The target was the ribosomal silencing factor RsfS: MKEDTENLKDFILECLKGKKATQIECMELNVAVPFADYMIFASGRSVKNIRAIAEHVTLQLKHEMNLNANFEGAEGSDWVLIDAGDVVVHLFHPETREQLKLEALWKRRNSDASSGSDG

The starting binder was a nanobody, numbered sequentially along its chain: QVQLVESGGGLVQAGGSLRLSCAASGRTFIPYYMGWFRQAPGKERDIVAAISASGRKTYYADSVKGRFTISRDNAKNTVYLQMNSLKPEDTAVYYCNAGLGDPLYPNEDDSWGQGTQVTVSS

Predicted complex (target, then binder):
Amino acid sequence: MKEDTENLKDFILECLKGKKATQIECMELNVAVPFADYMIFASGRSVKNIRAIAEHVTLQLKHEMNLNANFEGAEGSDWVLIDAGDVVVHLFHPETREQLKLEALWKRRNSDASSGSDG
Amino acid sequence: QVQLVESGGGLVQAGGSLRLSCAASGRTFIPYYMGWFRQAPGKERDIVAAISASGRKTYYADSVKGRFTISRDNAKNTVYLQMNSLKPEDTAVYYCNAGLGDPLYPNEDDSWGQGTQVTVSS
Repeated sequence: MKEDTENLKDFILECLKGKKATQIECMELNVAVPFADYMIFASGRSVKNIRAIAEHVTLQLKHEMNLNANFEGAEGSDWVLIDAGDVVVHLFHPETREQLKLEALWKRRNSDASSGSDG
Repeated sequence: QVQLVESGGGLVQAGGSLRLSCAASGRTFIPYYMGWFRQAPGKERDIVAAISASGRKTYYADSVKGRFTISRDNAKNTVYLQMNSLKPEDTAVYYCNAGLGDPLYPNEDDSWGQGTQVTVSS
């Protein structure tokens, strides 16, 4: 349900804010074959902080929403992904976020896809 | 940069099966979307299948649905394509792709393997 996805997105945003993630940006995806409806980008202060945030979000999703989410990223990673189904979260060290520019890539894809007729 | 090495291609009779593998090496902590593309002689390179970074979501081109299965082992940084009920139309060079963006629309920063030939005889 769209409403359930909106509630999921808002819940995750509050978890990230509560754990002091920074530069939190949320993007609704409108590509032709989306793996998610929303993508959230956020930064942590360190590799340990990023992992702690990801573990917290995952536990809160299980506890409060009965949703088994996965996160990917080896221990020590400067980039972690949380897959909550319709909402996907990318957590970065700030330097890695600047180097990858993943948000800019997806903003461009969303803009192209919203043109519709091109496909 | 990620380096990709495909294996498992070869010659097989129609109706047969092959399993392609793609091992990723280099940067160890990036959750890539990964995919398989193929290019037949005289044709453009087309998407075959794609898999999300966690492996939770997959995409298949209509021509391969029900016959091909994409999977990944993130501990080994390897993506697989199990190809069953192969047809002569599946003959192509198969390329592994890894990227950070949309898996259906590769960009210039994506990584590609060198390709592996799959030939399906009548």

All structures and binding changes here were computed, not measured, and reflect how a prediction model judged each variant's interface.

Against the starting design, Pro106→Asp was predicted to leave binding essentially unchanged. The CDR3 proline had only grazed target Arg109, and the aspartate found no steady partner. The binder shifted, bringing its Tyr32 against target Phe35, Met39 and Trp106 while its Asn74 lost a hydrogen bond to target Glu72. The starting design remained the current lead.

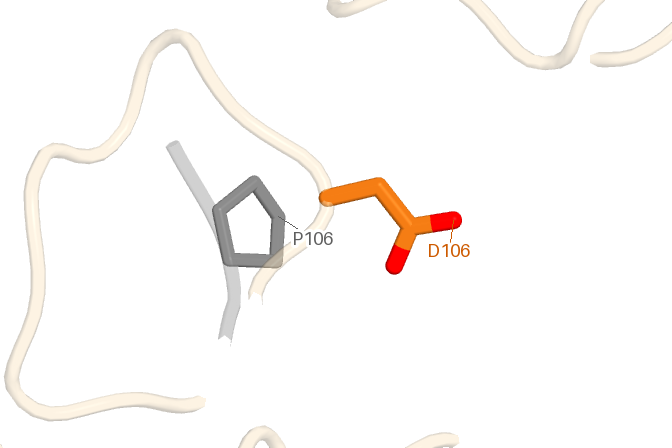
Pro106→Asp, with the old binder overlaid on the new pose: the old side chain is gray, the new one orange, and target residues, blue in close-ups, are too distant to appear. Dashes in these pictures mark polar contacts in a single prediction; the text goes by what most predictions agree on, which may be fewer bonds.

With Ser52→Thr in CDR2, modelled binding was about the same as for the current lead. Both residues rested against target Phe35, so the added methyl group seemed to fit without contributing much. Serine was kept.

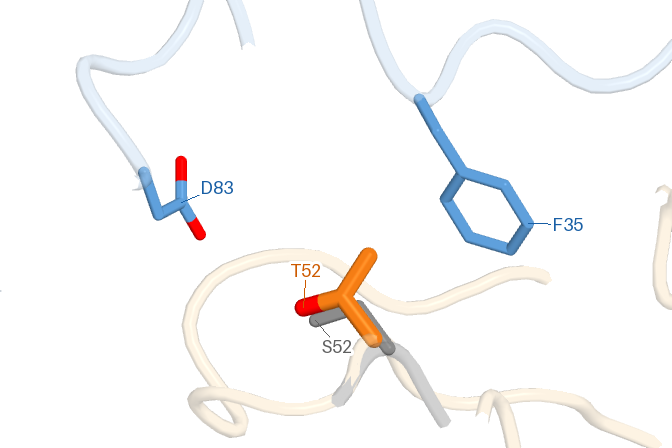
Ser52→Thr beside target Phe35 and Asp83.

The combination Ile51→Phe + Gly101→Val + Tyr105→Trp enhanced predicted affinity and became the current lead. In CDR3, glycine had only brushed target Leu105 and Trp106, whereas valine packed against both and against Arg109. Tryptophan kept the tyrosine's packing with target Arg109 and lost its backbone hydrogen bond there, but reached target Leu105 and hydrogen-bonded to Asp112. In CDR2, Phe51 lost the isoleucine's faint contact with target Phe35. Fuller nonpolar packing against the target's helical surface may explain the gain, although no edit was tested alone here.

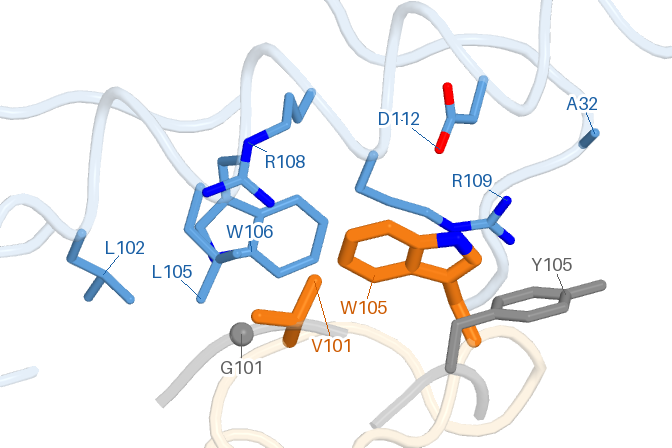
Tyr105→Trp and Gly101→Val among target Leu105, Trp106, Arg109 and Asp112.

Once Asp102→Gly was introduced, the binder was predicted to bind far more loosely. The CDR3 aspartate had lain against target Pro34, Trp106 and Arg109, forming a salt bridge with the arginine. With glycine, the binder could not be placed reliably, perhaps because it lacked the charge pairing and had a more flexible loop. Aspartate stayed.

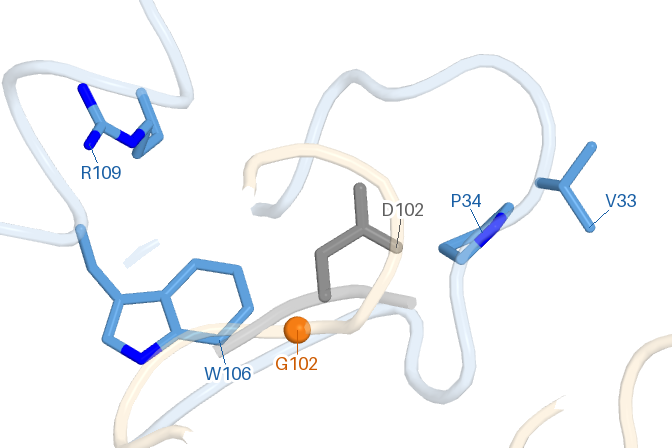
Asp102→Gly with target Pro34, Trp106 and Arg109.

The variant Phe51→Ile + Leu100→Ile + Trp105→Tyr showed a loss in computed affinity and was set aside. The pose moved: in CDR3, Leu100 had touched target Trp79 and made a backbone hydrogen bond to Trp106, whereas Ile100 lay against target Leu105 and Trp106. Tyr105 met target Ala32 in place of the tryptophan's helical partners, and Ile51 just grazed target Phe35. The loss could not be assigned to any single edit.

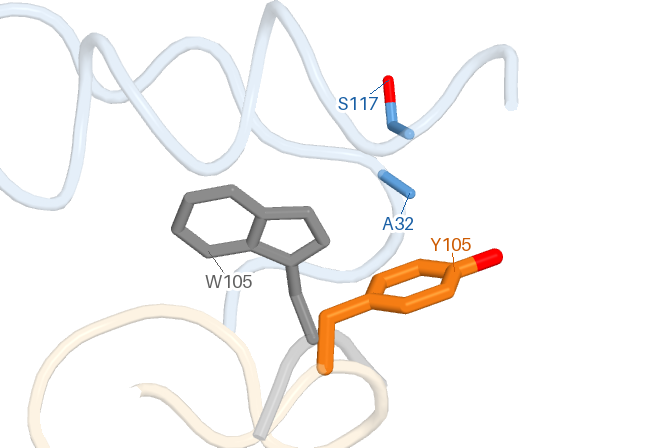
Trp105→Tyr, with the old binder overlaid on the new pose, near target Ala32 and Ser117.

The binder was next changed by Leu104→Arg, and severe impairment of predicted binding followed. This CDR3 leucine had rested on target Pro34, and with arginine no dependable binding arrangement emerged. A long, charged side chain probably suited that nonpolar loop contact poorly. Leucine was retained.

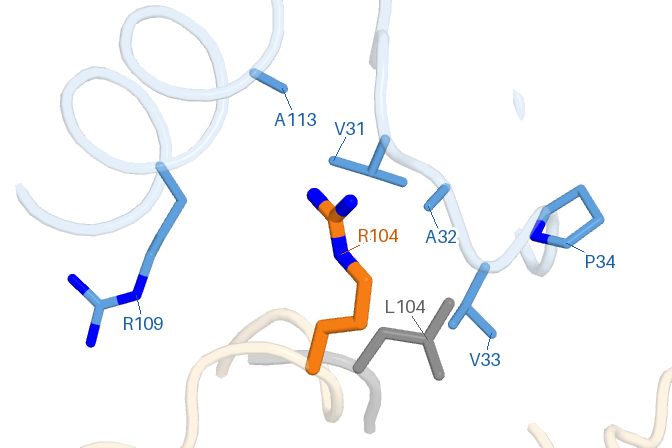
Leu104→Arg with target Val33, Pro34 and Arg109.

Against the current lead, Pro31→Tyr was predicted to make a better binder. The CDR1 proline had scarcely reached target Leu81. Tyrosine packed against target Gly73, Trp79 and Leu81 and hydrogen-bonded to Ser77 and the Trp79 backbone, although binder Ile30 lost its own contact with that tryptophan. A broad ring with a polar tip appeared well matched to this mixed surface, and the edit was carried forward.

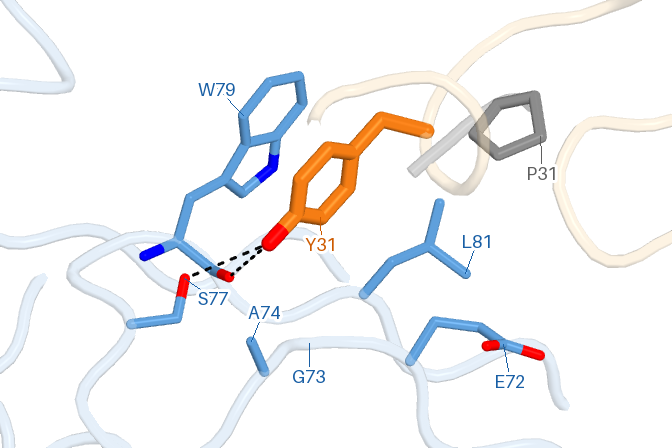
Pro31→Tyr among target Gly73, Ser77, Trp79 and Leu81.

With Phe51→Ile alone in place, modelled binding was far stronger, and this reversion became the current lead. Both side chains only skimmed target Phe35, so their direct contacts did not explain the gain. Nearby, binder Ala50 settled against Phe35 and binder Arg56 gained a hydrogen bond to target Asn70, while binder Lys57 lost its hydrogen bond to the Phe35 backbone and binder Pro103 its packing on that residue. Isoleucine may have let CDR2 sit more favorably. Phe51 had arrived in a successful combination, which showed why grouped edits deserve separate tests.

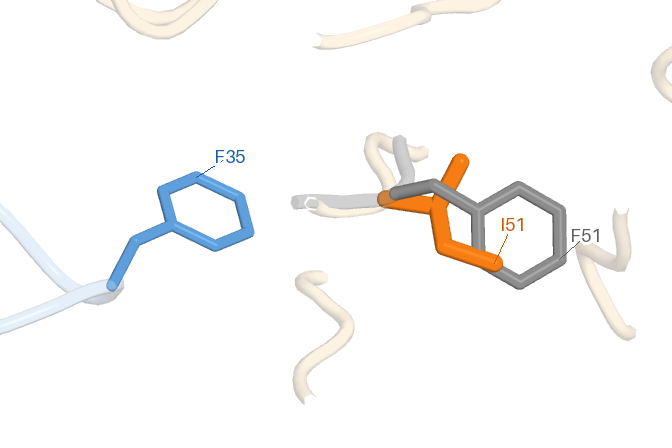
Phe51→Ile near target Phe35.

The Ser54→Asp edit sharply reduced predicted affinity. This CDR2 serine had touched target Asn70 and hydrogen-bonded to Asp83. Aspartate instead placed a negative charge beside Asp83, and the salt bridge to that target residue passed from binder Arg56 to Lys57. Repulsion between the carboxylates was the likely cost, and the edit was dropped.

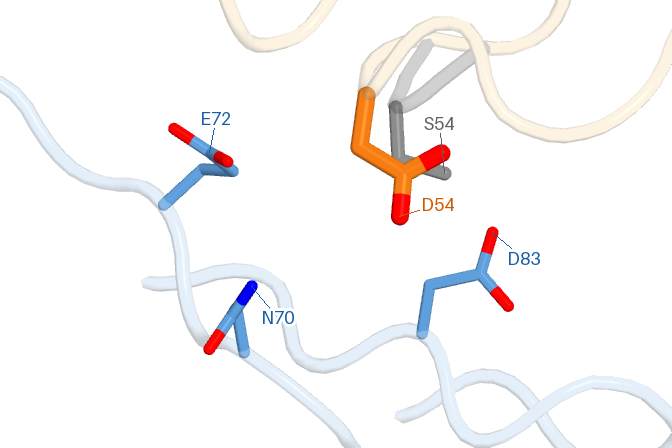
Ser54→Asp with target Asn70, Glu72 and Asp83.

Once Tyr59→Trp was made in CDR2, the binder was expected to bind much as before. The larger ring kept the contact with target Pro34 and added Phe35, while binder Asp102 lost its packing against target Trp106. The wider reach brought no net benefit, so tyrosine stayed.

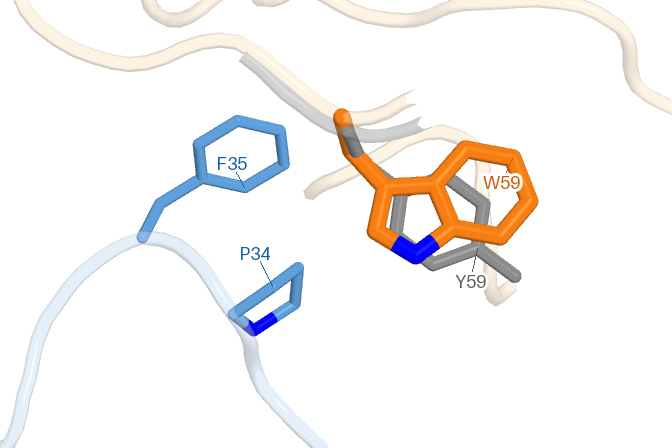
Tyr59→Trp beside target Pro34 and Phe35.

The Asp102→Asn variant showed a large loss in computed affinity and was discarded. In the current lead, aspartate packed against target Phe35 and Trp106 and formed a salt bridge with Arg109. Asparagine, similar in size but neutral, made only glancing contacts, and binder Leu104 and Trp105 lost their packing against target Pro34 and Leu105, respectively. Together with the glycine result, this suggested that the negative charge itself helped anchor CDR3.

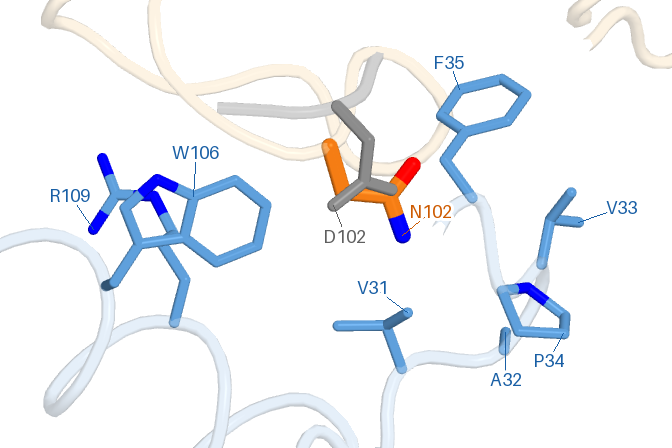
Asp102→Asn among target Val33, Phe35, Trp106 and Arg109.

The binder was then changed by Ser54→Thr, with no net effect on predicted binding. Threonine preserved the packing against target Asn70 and Asp83 and the hydrogen bond to the latter, consistent with a site that accepts a small, neutral hydroxyl side chain. The current lead kept serine.

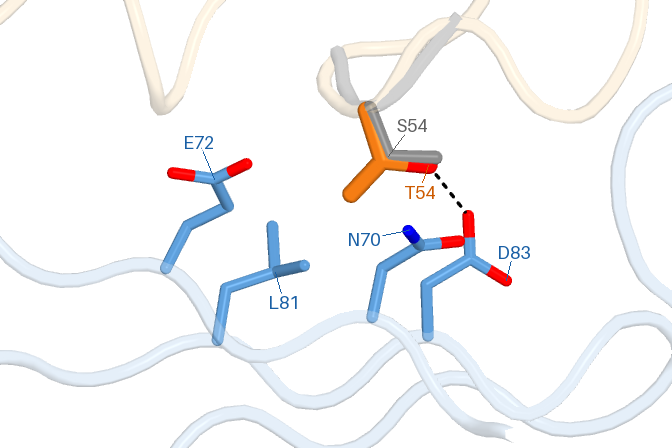
Ser54→Thr near target Asn70 and Asp83.

Against the current lead, Ala50→Ile was predicted to make a much poorer binder. Either CDR2 residue touched target Phe35, but with isoleucine, binder Ser52 no longer did. Binder Ile30 also lost its packing against target Glu72, as did binder Asp102 against target Trp106. The branched side chain may have crowded a closely fitted site, and alanine was kept.

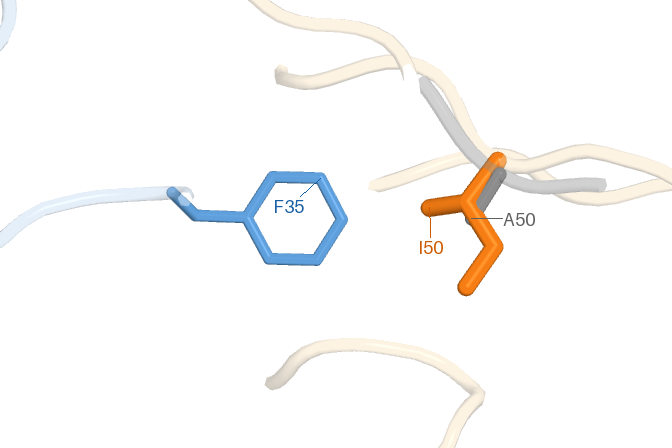
Ala50→Ile beside target Phe35.

With Ser52→Arg in place, modelled binding was far weaker. Arginine still touched target Phe35 and added a salt bridge to Asp83 and a hydrogen bond to the Gly85 backbone. However, binder Trp105 lost its packing against target Leu105 and Arg108, and binder Ile30 left target Glu72. Since threonine had been tolerated, the much longer side chain plausibly disturbed the wider fit despite its attractive local contacts. The edit was not retained.

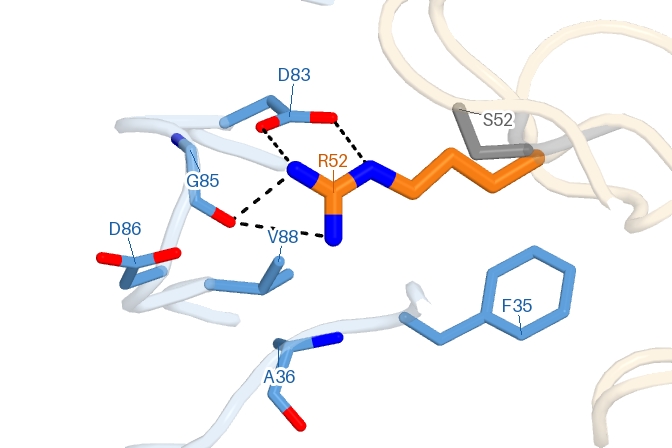
Ser52→Arg among target Phe35, Asp83, Gly85 and Asp86.

The combination Ala50→Asn + Ser54→Gly + Leu100→Phe greatly reduced predicted affinity and was rejected. It replaced the methyl group against target Phe35, removed the hydroxyl bonded to target Asp83, and enlarged the residue lying against target Trp79 and Leu102. The resulting complex was too uncertain to reveal new contacts, and any of the edits could have contributed.

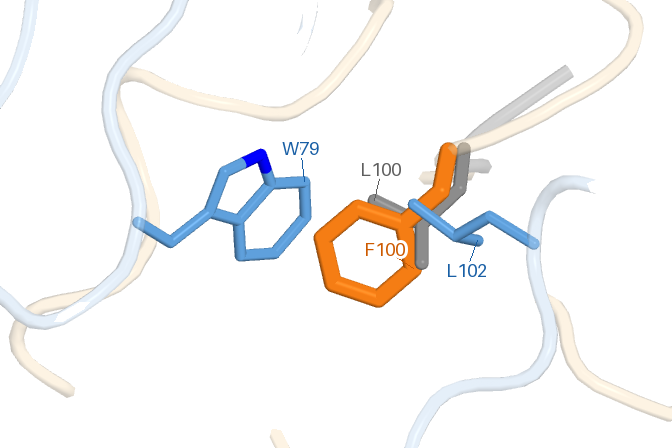
Leu100→Phe with target Trp79 and Leu102.

Once Asp109→Pro was introduced in CDR3, the binder was predicted to bind more loosely. Proline packed against target Leu105, which aspartate had only brushed, and binder Asn107 gained a hydrogen bond to target Asp112. Yet target Trp106 lost its packing with binder Tyr33 and its hydrogen bond with the binder's Leu100 backbone, and binder Ala50 left target Phe35. Proline's constrained backbone may have reshaped the loop at their expense, and aspartate stayed.

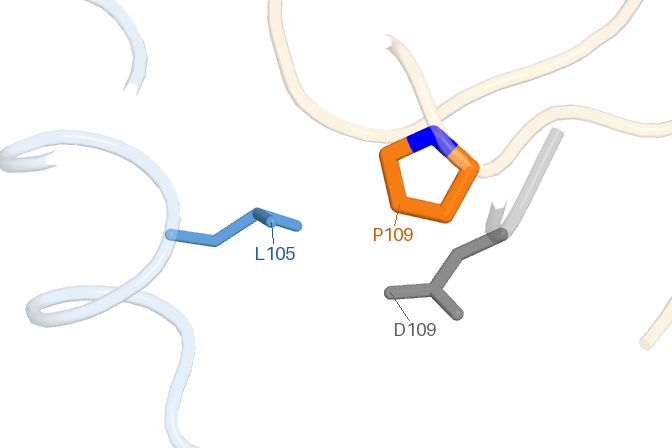
Asp109→Pro beside target Leu105.

The best design overall carried Pro31→Tyr + Gly101→Val + Tyr105→Trp and was predicted to bind far better than the start, with a confidently modelled interface: QVQLVESGGGLVQAGGSLRLSCAASGRTFIYYYMGWFRQAPGKERDIVAAISASGRKTYYADSVKGRFTISRDNAKNTVYLQMNSLKPEDTAVYYCNAGLVDPLWPNEDDSWGQGTQVTVSS

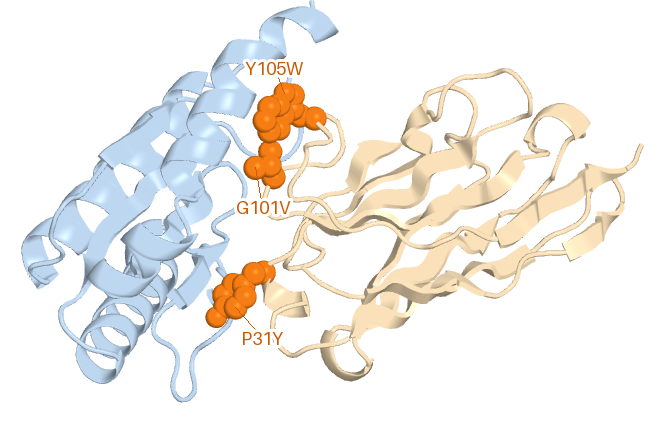
The final complex, with the target pale blue, the binder pale orange and side chains that differ from the start as orange spheres.

The predictions favored a binder that engaged RsfS with all three loops. In CDR1, Tyr31 supplied a ring and hydrogen bonds around target Ser77 and Trp79. In CDR2, they favored small residues at 50 and 52 against target Phe35, isoleucine over phenylalanine at 51, and a neutral hydroxyl at 54 facing target Asp83, which also paired with binder Arg56. In CDR3, they favored a negative charge at 102 for target Arg109, with leucines retained at 100 against target Trp79 and at 104 against target Pro34. Binder Val101 and Trp105, introduced together, covered the target's helical surface around Leu105 and Arg109. The changes to avoid in the binder, by these predictions, were bulk at 50 or 52, an acid at 54, loss of the charge at 102, arginine at 104 and proline at 109.